Editing a minibinder against a Chloroflexota transcriptional repressor

The target is a transcriptional repressor from a Chloroflexota bacterium, possibly a single domain of it.

Target sequence: MQLFAVTMNRHSTAVDALRAGGYRLTPQRVMVLSILAERPGHLGVEEIFREVHRLYPFVDVATVYRTLQLLKRLHLVLELDVGGHARYELVEADRHHHMVCRVCGRTIDFSPRYLDQFRKSLVAEFGFAPDLEHFAVAGTCADCARKPAAAPRPATANARPRGRSADSWTP

Starting binder: MSEEERRRKIEQAIRYLEEFRRAIREGRFSEWKRLLLEAVMIEEYGVPEEEVERYTLASLEEYADRKIRILRGLQ

A model of the two together, with the target as the first chain:
Amino acid sequence: MQLFAVTMNRHSTAVDALRAGGYRLTPQRVMVLSILAERPGHLGVEEIFREVHRLYPFVDVATVYRTLQLLKRLHLVLELDVGGHARYELVEADRHHHMVCRVCGRTIDFSPRYLDQFRKSLVAEFGFAPDLEHFAVAGTCADCARKPAAAPRPATANARPRGRSADSWTP
Amino acid sequence: MSEEERRRKIEQAIRYLEEFRRAIREGRFSEWKRLLLEAVMIEEYGVPEEEVERYTLASLEEYADRKIRILRGLQ
């Protein structure tokens, strides 16, 4: 019996966003998204085309490129310049986790992808499937780390800055 | 498109559908494969979207099986 397979096979966040924007899920759009979702890191057009062509040989490289440009315009895919070559990866979903500065109270959101290896390690080492939907970690932000150790601020004087949205945090 | 190219496209579609059917039977039919088959059904085979939304894994397997038989009849 495979009850969990029925309940856990949901659409990716990118697919949901495409539908919410009123765009059809054409085979080429689904293929490009799936390749980017299932392959780690960023990919070049040729790599993406090779995988699409293997699965759906009627699609040419121009169609793959136009699909990537559409997804980029919709903010579902990031285009990166790596050594003069365009490379592509999925934009992270709206899900996010928090870093909270214990000195100034600033909140910084970060993408769930930064926890992927951590999740895998817990499963591999302990057989533990962590619930990371609402992860928060306390620490010291970069601004506060450059200052000498400061006394905790009084609550009445503590107007902490808001953190930025859950966009990708690039090192 | 030549008659040879048309025949090649039919053969490739059959192999593609056979892979989906096999993946369903073997319990390795990922969500992405499901979305891809559904997209093909809607955009290329004309199945209404509201009908496709009601398909289960079993009915998707049955659809792939029927479509393979239809395509083999066109060769």
């Amino acid at each position: 019996m495979q009850l969990f397979a029925v309940t856990m096979n949901r659409h990716s966040t990118a697919v949901d966003a495409l539908r919410a924007g009123g765009y059809r899920l054409t085979p080429q759009r689904v293929m490009v998204l799936s390749i980017l979702a299932e392959r780690p890191g960023h990919l070049g057009v040729e790599e993406i085309f090779r995988e699409v062509h293997r699965l759906y040989p009627f699609v040419d490289v121009a169609t793959v490129y136009r699909t990537l440009q559409l997804l980029k315009r919709l903010h579902l895919v990031l285009e990166l310049d790596v050594g003069g070559h365009a490379r592509y990866e999925l934009v992270e979903a709206d899900r996010h986790h928090h870093m909270v500065c214990r000195v100034c109270g600033r909140t910084i959101d970060f993408s769930p992808r930064y926890l992927d290896q951590f999740r895998k390690s817990l499963v591999a080492e302990f057989g533990f499937a962590p619930d990371l939907e609402h992860f928060a970690v306390a620490g010291t932000c970069a601004d506060c780390a450059r200052k000498p150790a400061a006394a905790p601020r009084p609550a009445t004087a503590n107007a902490r800055p808001r953190g930025r949205s859950a966009d990708s945090w690039t090192p | 498109m030549s008659e040879e190219e048309r025949r090649r496209k039919i053969e490739q579609a059959i192999r593609y559908l056979e892979e989906f059917r096999r993946a369903i039977r073997e319990g390795r039919f990922s969500e992405w494969k499901r979305l891809l088959l559904e997209a093909v059904m809607i955009e290329e085979y004309g199945v209404p979207e509201e009908e496709v939304e009601r398909y289960t894994l079993a009915s998707l397997e049955e659809y792939a099986d029927r479509k393979i038989r239809i395509l083999r009849g066109l060769q």

Every structure and every statement about binding here comes from computation, not experiment.

Q: How does p.Glu31Pro + p.Trp32Ser + p.Leu35Met in binder helix 2 compare with the starting design?

A: It is predicted to destabilize the complex greatly, and no reliable binding mode emerges. Trp32 normally covers target Val15, Val30, Leu33, Ser34, Ala37 and Glu38, with Leu35 also on Val15. Serine probably cannot fill that space, and proline may disrupt the helix. The starting design remains the current lead.

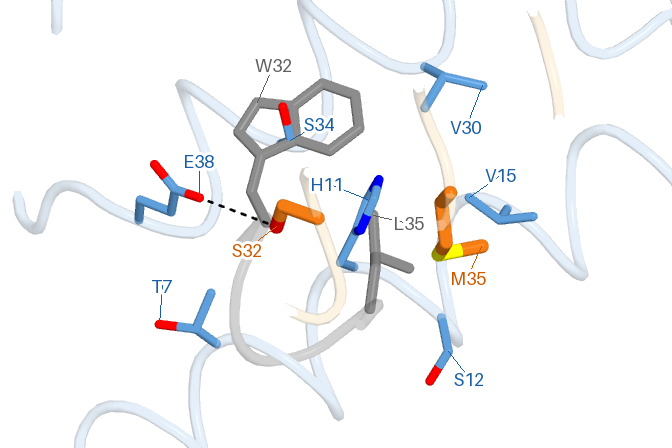
Close-up of p.Trp32Ser and p.Leu35Met near target Val15, Val30 and Ser34, with old side chains gray, new ones orange and target residues blue. Only one of the repeated predictions is pictured each time, with dashes for its possible hydrogen bonds; the text follows the consensus of the predictions, so the two can differ.

Q: What does p.Ala39Arg + p.Glu43Val do?

A: The predicted effect is negative, and the mutant's placement is uncertain. In the current lead, both helix 2 residues rest on target Pro27, while Glu43 also touches Thr26 and forms a salt bridge with Arg24. Valine cannot keep that charge pair, and arginine may crowd a spot suited to alanine.

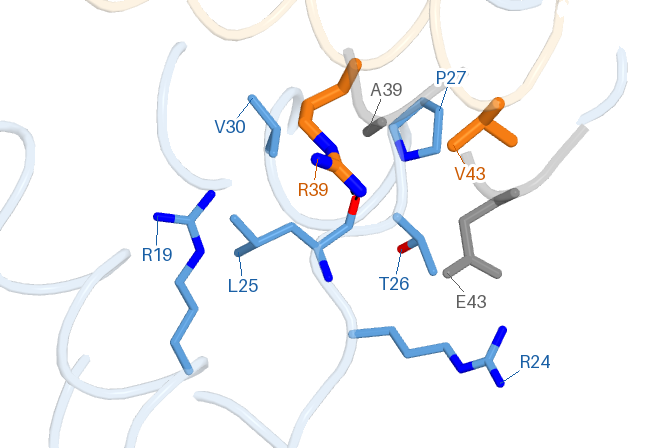
Close-up of p.Ala39Arg and p.Glu43Val near target Arg24, Thr26 and Pro27.

Q: How does p.Lys9Arg in helix 1 fare?

A: Predicted binding is essentially unchanged. Arginine, another long, positive side chain, lies against target Phe58 as lysine does. Binder Arg8 now reaches Phe58 too, without evident benefit, and the edit is not kept.

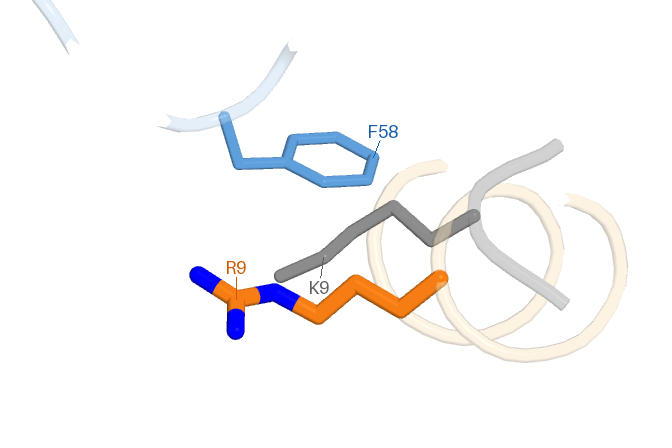
Close-up of p.Lys9Arg beside target Phe58.

Q: What about p.Lys9Arg + p.Glu53Arg?

A: This mutant is predicted to stabilize the complex and becomes the current lead. The contacts do not explain why: Arg9 loses its steady touch on target Phe58, and position 53 in helix 3 has no lasting partner before or after. Since p.Lys9Arg alone is neutral, the gain presumably involves the charge reversal at 53.

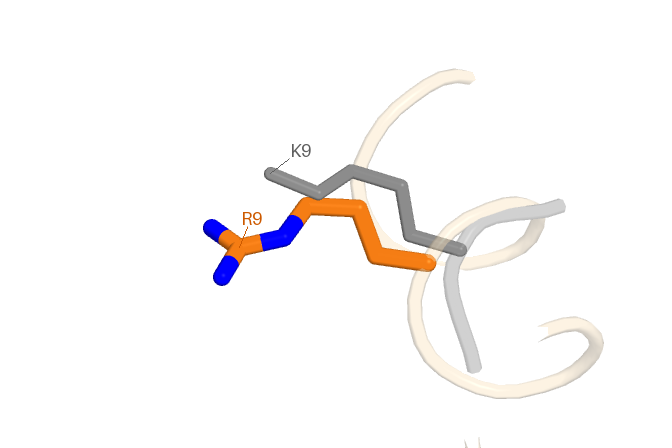
Close-up of p.Lys9Arg, with the old binder laid onto the new pose and no target residue near enough to draw.

Q: What follows from p.Arg8Phe + p.Ser30Asn + p.Trp32Leu?

A: The predicted effect is strongly negative, with no dependable pose. In the current lead, Arg8 has no regular partner and the loop residue Ser30 only grazes target Glu38, whereas Trp32 adds a hydrogen bond to target His11 to its broad packing. Leucine is hydrophobic but smaller and has no side-chain donor, making it the likeliest cause.

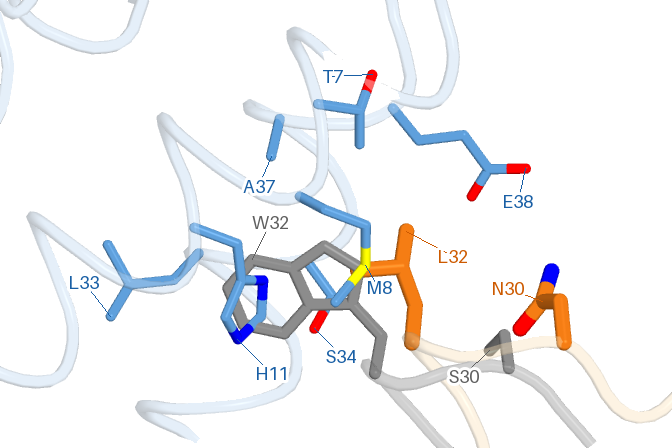
Close-up of p.Trp32Leu and p.Ser30Asn near target His11, Ser34 and Glu38.

Q: How does p.Gln12Phe + p.Trp32His + p.Glu43Asp compare?

A: It is predicted to weaken binding. Phe12 extends glutamine's contact with target Pro57 to Tyr56 and Phe58, and Asp43 retains the salt bridge to target Arg24, though not the packing against it. His32 hydrogen-bonds to target His11 and Ser34 but gives up Val15, Val30, Leu33, Ala37 and Glu38. That lost coverage plausibly outweighs the new contacts.

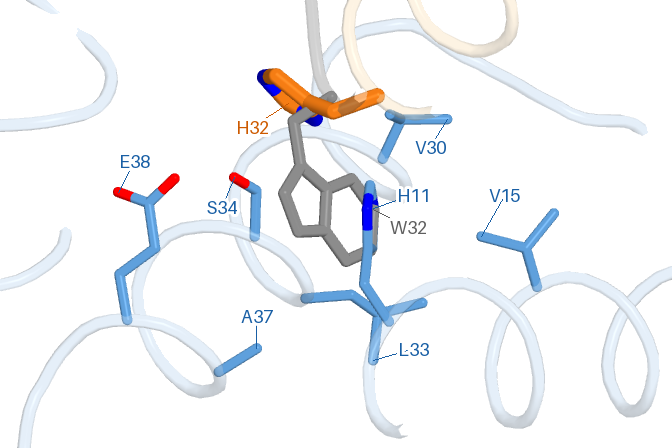
Close-up of p.Trp32His among target His11, Val30, Leu33 and Ser34.

Q: What happens with p.Gln12Lys + p.Glu31Leu + p.Glu43Ala?

A: Binding is predicted to weaken sharply, and the model cannot place the binder with confidence. Alanine removes the charge that pairs with target Arg24, a likely cost. Replacing Gln12, on target Pro57, or Glu31, which skims target Met8 and His11, may also contribute.

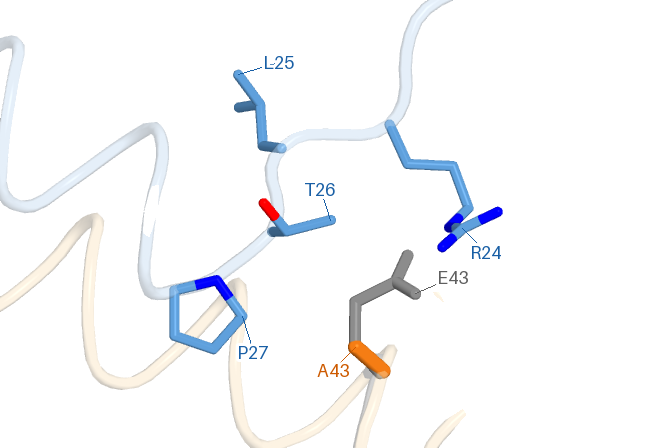
Close-up of p.Glu43Ala near target Arg24, Thr26 and Pro27, with the mutant laid onto the earlier design's pose.

Q: What is the effect of p.Glu31Gln + p.Leu36Ala + p.Glu43Lys?

A: The mutant is predicted to destabilize the complex severely. Gln31 sits closer to target Met8 and His11, but Ala36 in helix 2 loses leucine's hold on target Pro27 and Met31 and merely brushes Val30. Lys43 keeps only Pro27, and its positive charge cannot pair with Arg24. Both losses probably matter.

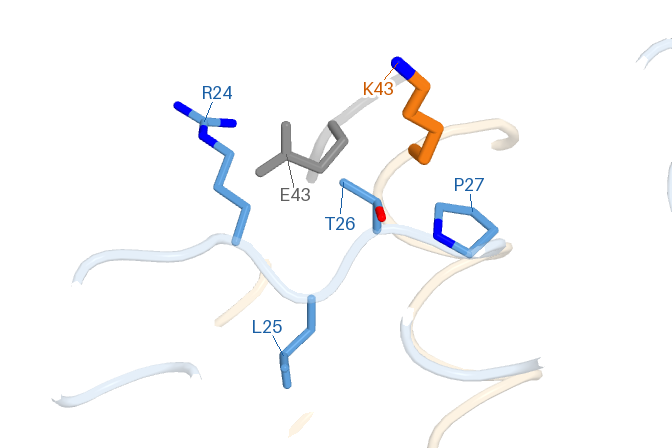
Close-up of p.Glu43Lys near target Arg24, Thr26 and Pro27.

Q: How does p.Glu31Leu + p.Leu35Met + p.Leu36Phe perform?

A: The predicted effect is negative and large. Yet Leu31 meets target Thr7 and Met8, Met35 settles on Val15, and Phe36 adds Tyr56 to leucine's Pro27 and Met31. Binder Tyr16 does leave target Leu55, so the bulkier ring may shift the fit, but the contacts offer no clear explanation.

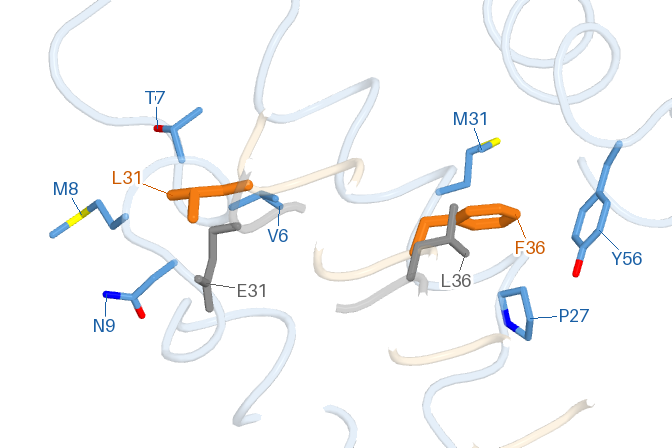
Close-up of p.Leu36Phe and p.Glu31Leu with target Thr7, Met8, Pro27, Met31 and Tyr56.

Q: What does p.Trp32Thr do by itself?

A: It is predicted to weaken binding greatly. Threonine touches target Ser34 and hydrogen-bonds to Glu38, but abandons His11, Val15, Val30, Leu33 and Ala37. A new salt bridge from binder Glu49 to target Arg19 does not compensate. This lone edit isolates tryptophan's importance, which probably lies in spreading a large ring across this mostly nonpolar patch.

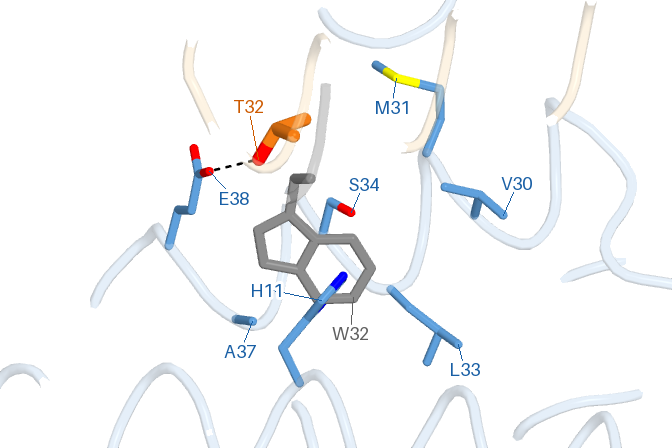
Close-up of p.Trp32Thr among target His11, Val30, Ser34 and Glu38.

Q: What does p.Gln12Phe do by itself?

A: The edit is predicted to strengthen binding and joins the current lead. Where glutamine reaches only target Pro57, phenylalanine lies against Tyr56, Pro57 and Phe58, a loop whose rings should suit an aromatic partner. The gain comes even though binder Tyr16 leaves target Leu55 and Tyr56, and binder Arg53 approaches the like-charged target Arg19. The earlier mutant containing Phe12 therefore probably suffers from its other edits.

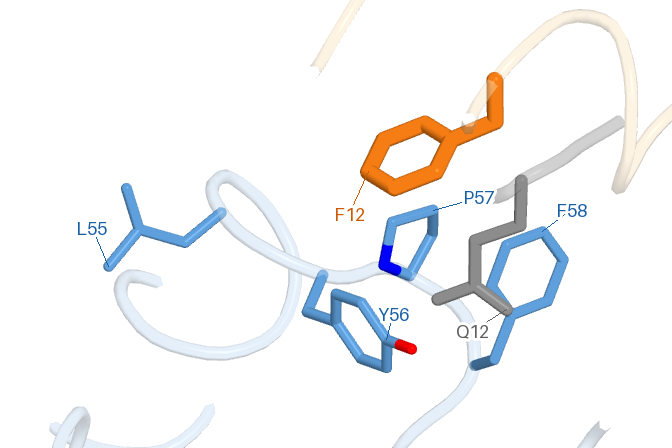
Close-up of p.Gln12Phe beside target Leu55, Tyr56, Pro57 and Phe58.

Q: How does p.Tyr16Gln + p.Glu31Phe + p.Tyr55Met fare?

A: The predicted effect is positive, and all three edits enter the current lead. Phe31 keeps glutamate's contact with target His11 and adds Val15, plausibly enlarging the nonpolar surface beside Trp32. Gln16 only grazes target Leu55 and Tyr56, and binder loop position 55 has no steady contact either way. Phe31 is the natural candidate, but no mutant tests it alone.

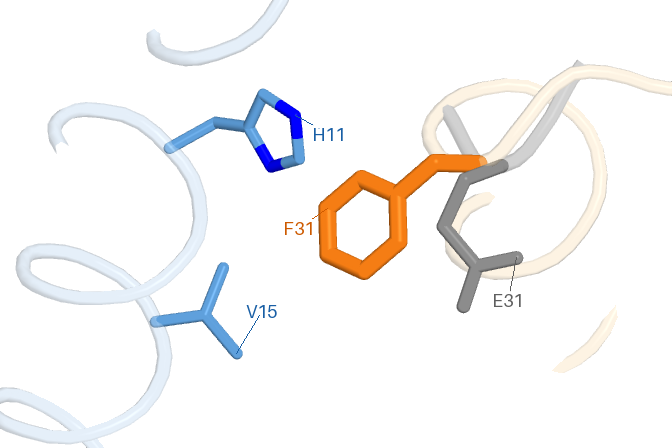
Close-up of p.Glu31Phe beside target His11 and Val15.

Q: What comes of p.Phe31Asn + p.Leu36Val?

A: This pair is predicted to destabilize the complex substantially. Asn31 loses target Val15 and scarcely reaches His11. Val36 keeps target Met31 but loses Pro27 and Val30, and binder Leu35 also slips off Val30. Shortening both side chains seems to thin the hydrophobic face of helix 2.

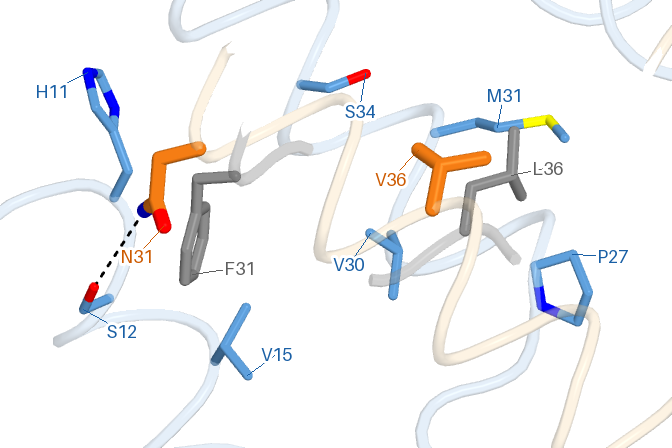
Close-up of p.Leu36Val and p.Phe31Asn with target His11, Val15, Pro27, Val30 and Met31.

Q: What about p.Gln16Glu + p.Leu36Val + p.Glu43Gln?

A: Binding is predicted to weaken greatly. Glu16 stays peripheral, near target Leu55, and Val36 again holds only Met31. Gln43 resembles glutamate in shape but is uncharged, and it loses target Arg24 and Thr26 while keeping Pro27. The missing salt bridge and reduced packing may share the blame.

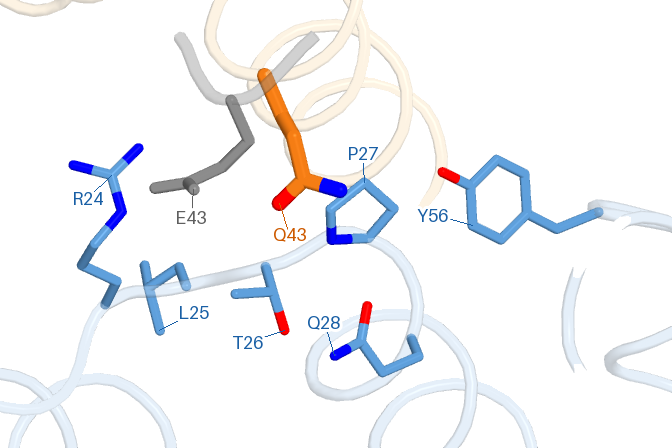
Close-up of p.Glu43Gln near target Arg24, Thr26 and Pro27.

Q: How does p.Arg9Glu + p.Phe12Met + p.Trp32Gln compare?

A: The predicted effect is heavily negative, and no trustworthy arrangement is found. The edits remove Arg9, now back on target Phe58, along with the aromatic rings on the Leu55 to Phe58 stretch and the patch around Leu33. Given the threonine result, losing Trp32 could be enough.

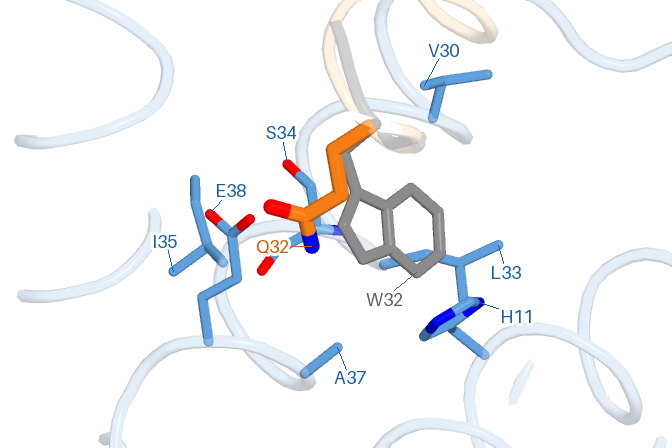
Close-up of p.Trp32Gln near target His11, Leu33 and Ser34, with the mutant laid onto the earlier design's pose.

Q: What happens with p.Arg9Ile + p.Phe12Tyr + p.Leu36Ile?

A: The mutant is predicted to destabilize the complex. Ile9 still meets target Phe58, and Tyr12 preserves phenylalanine's contacts while adding a hydrogen bond to the backbone of target Leu55. Ile36 holds target Val30 and Met31 but loses Pro27, hinting that branching near the backbone fits poorly here, as with valine.

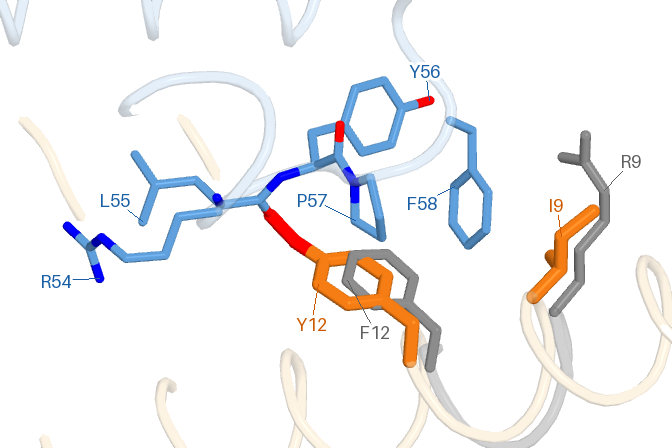
Close-up of p.Phe12Tyr and p.Arg9Ile beside target Leu55, Tyr56, Pro57 and Phe58.

The best design overall carries p.Lys9Arg + p.Gln12Phe + p.Tyr16Gln + p.Glu31Phe + p.Glu53Arg + p.Tyr55Met. It is predicted to bind far better than the starting design, with a confidently modelled interface.

Final binder: MSEEERRRRIEFAIRQLEEFRRAIREGRFSFWKRLLLEAVMIEEYGVPEEEVRRMTLASLEEYADRKIRILRGLQ

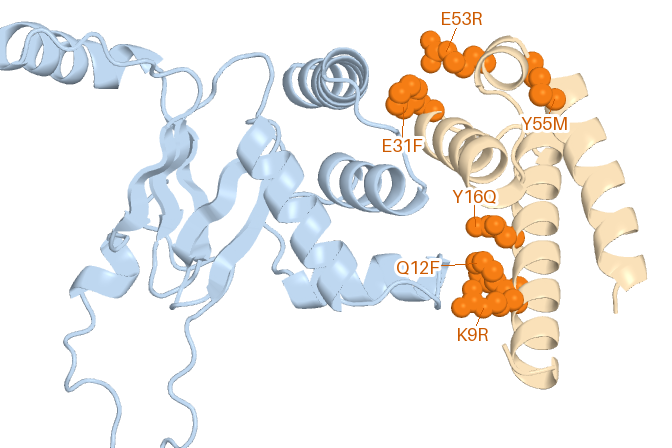
The final complex, with the target pale blue, the binder pale orange and side chains that differ from the start as orange spheres.

The predictions favor a hydrophobic helix 2 built around Trp32, which spans target His11, Val15, Leu33, Ser34, Ala37 and Glu38. Beside it, binder Phe31 and Leu35 cover target Val15, Leu36 bridges Pro27, Val30 and Met31, and the compact Ala39 and Val40 rest on Pro27. Binder Glu43 supplies a negative charge for target Arg24, and Glu44 hydrogen-bonds to Tyr56. On helix 1, the predictions favor an aromatic Phe12 against target Leu55 through Phe58, with Arg9 alongside. Binder Arg53 accompanies a predicted gain that its contacts leave unexplained.

The clearest thing to avoid is a smaller side chain at binder position 32. Replacing Leu36, even with another hydrophobic residue, or Glu43, especially with a neutral or positive one, also appears unfavorable, although those edits are tested only in combination with others.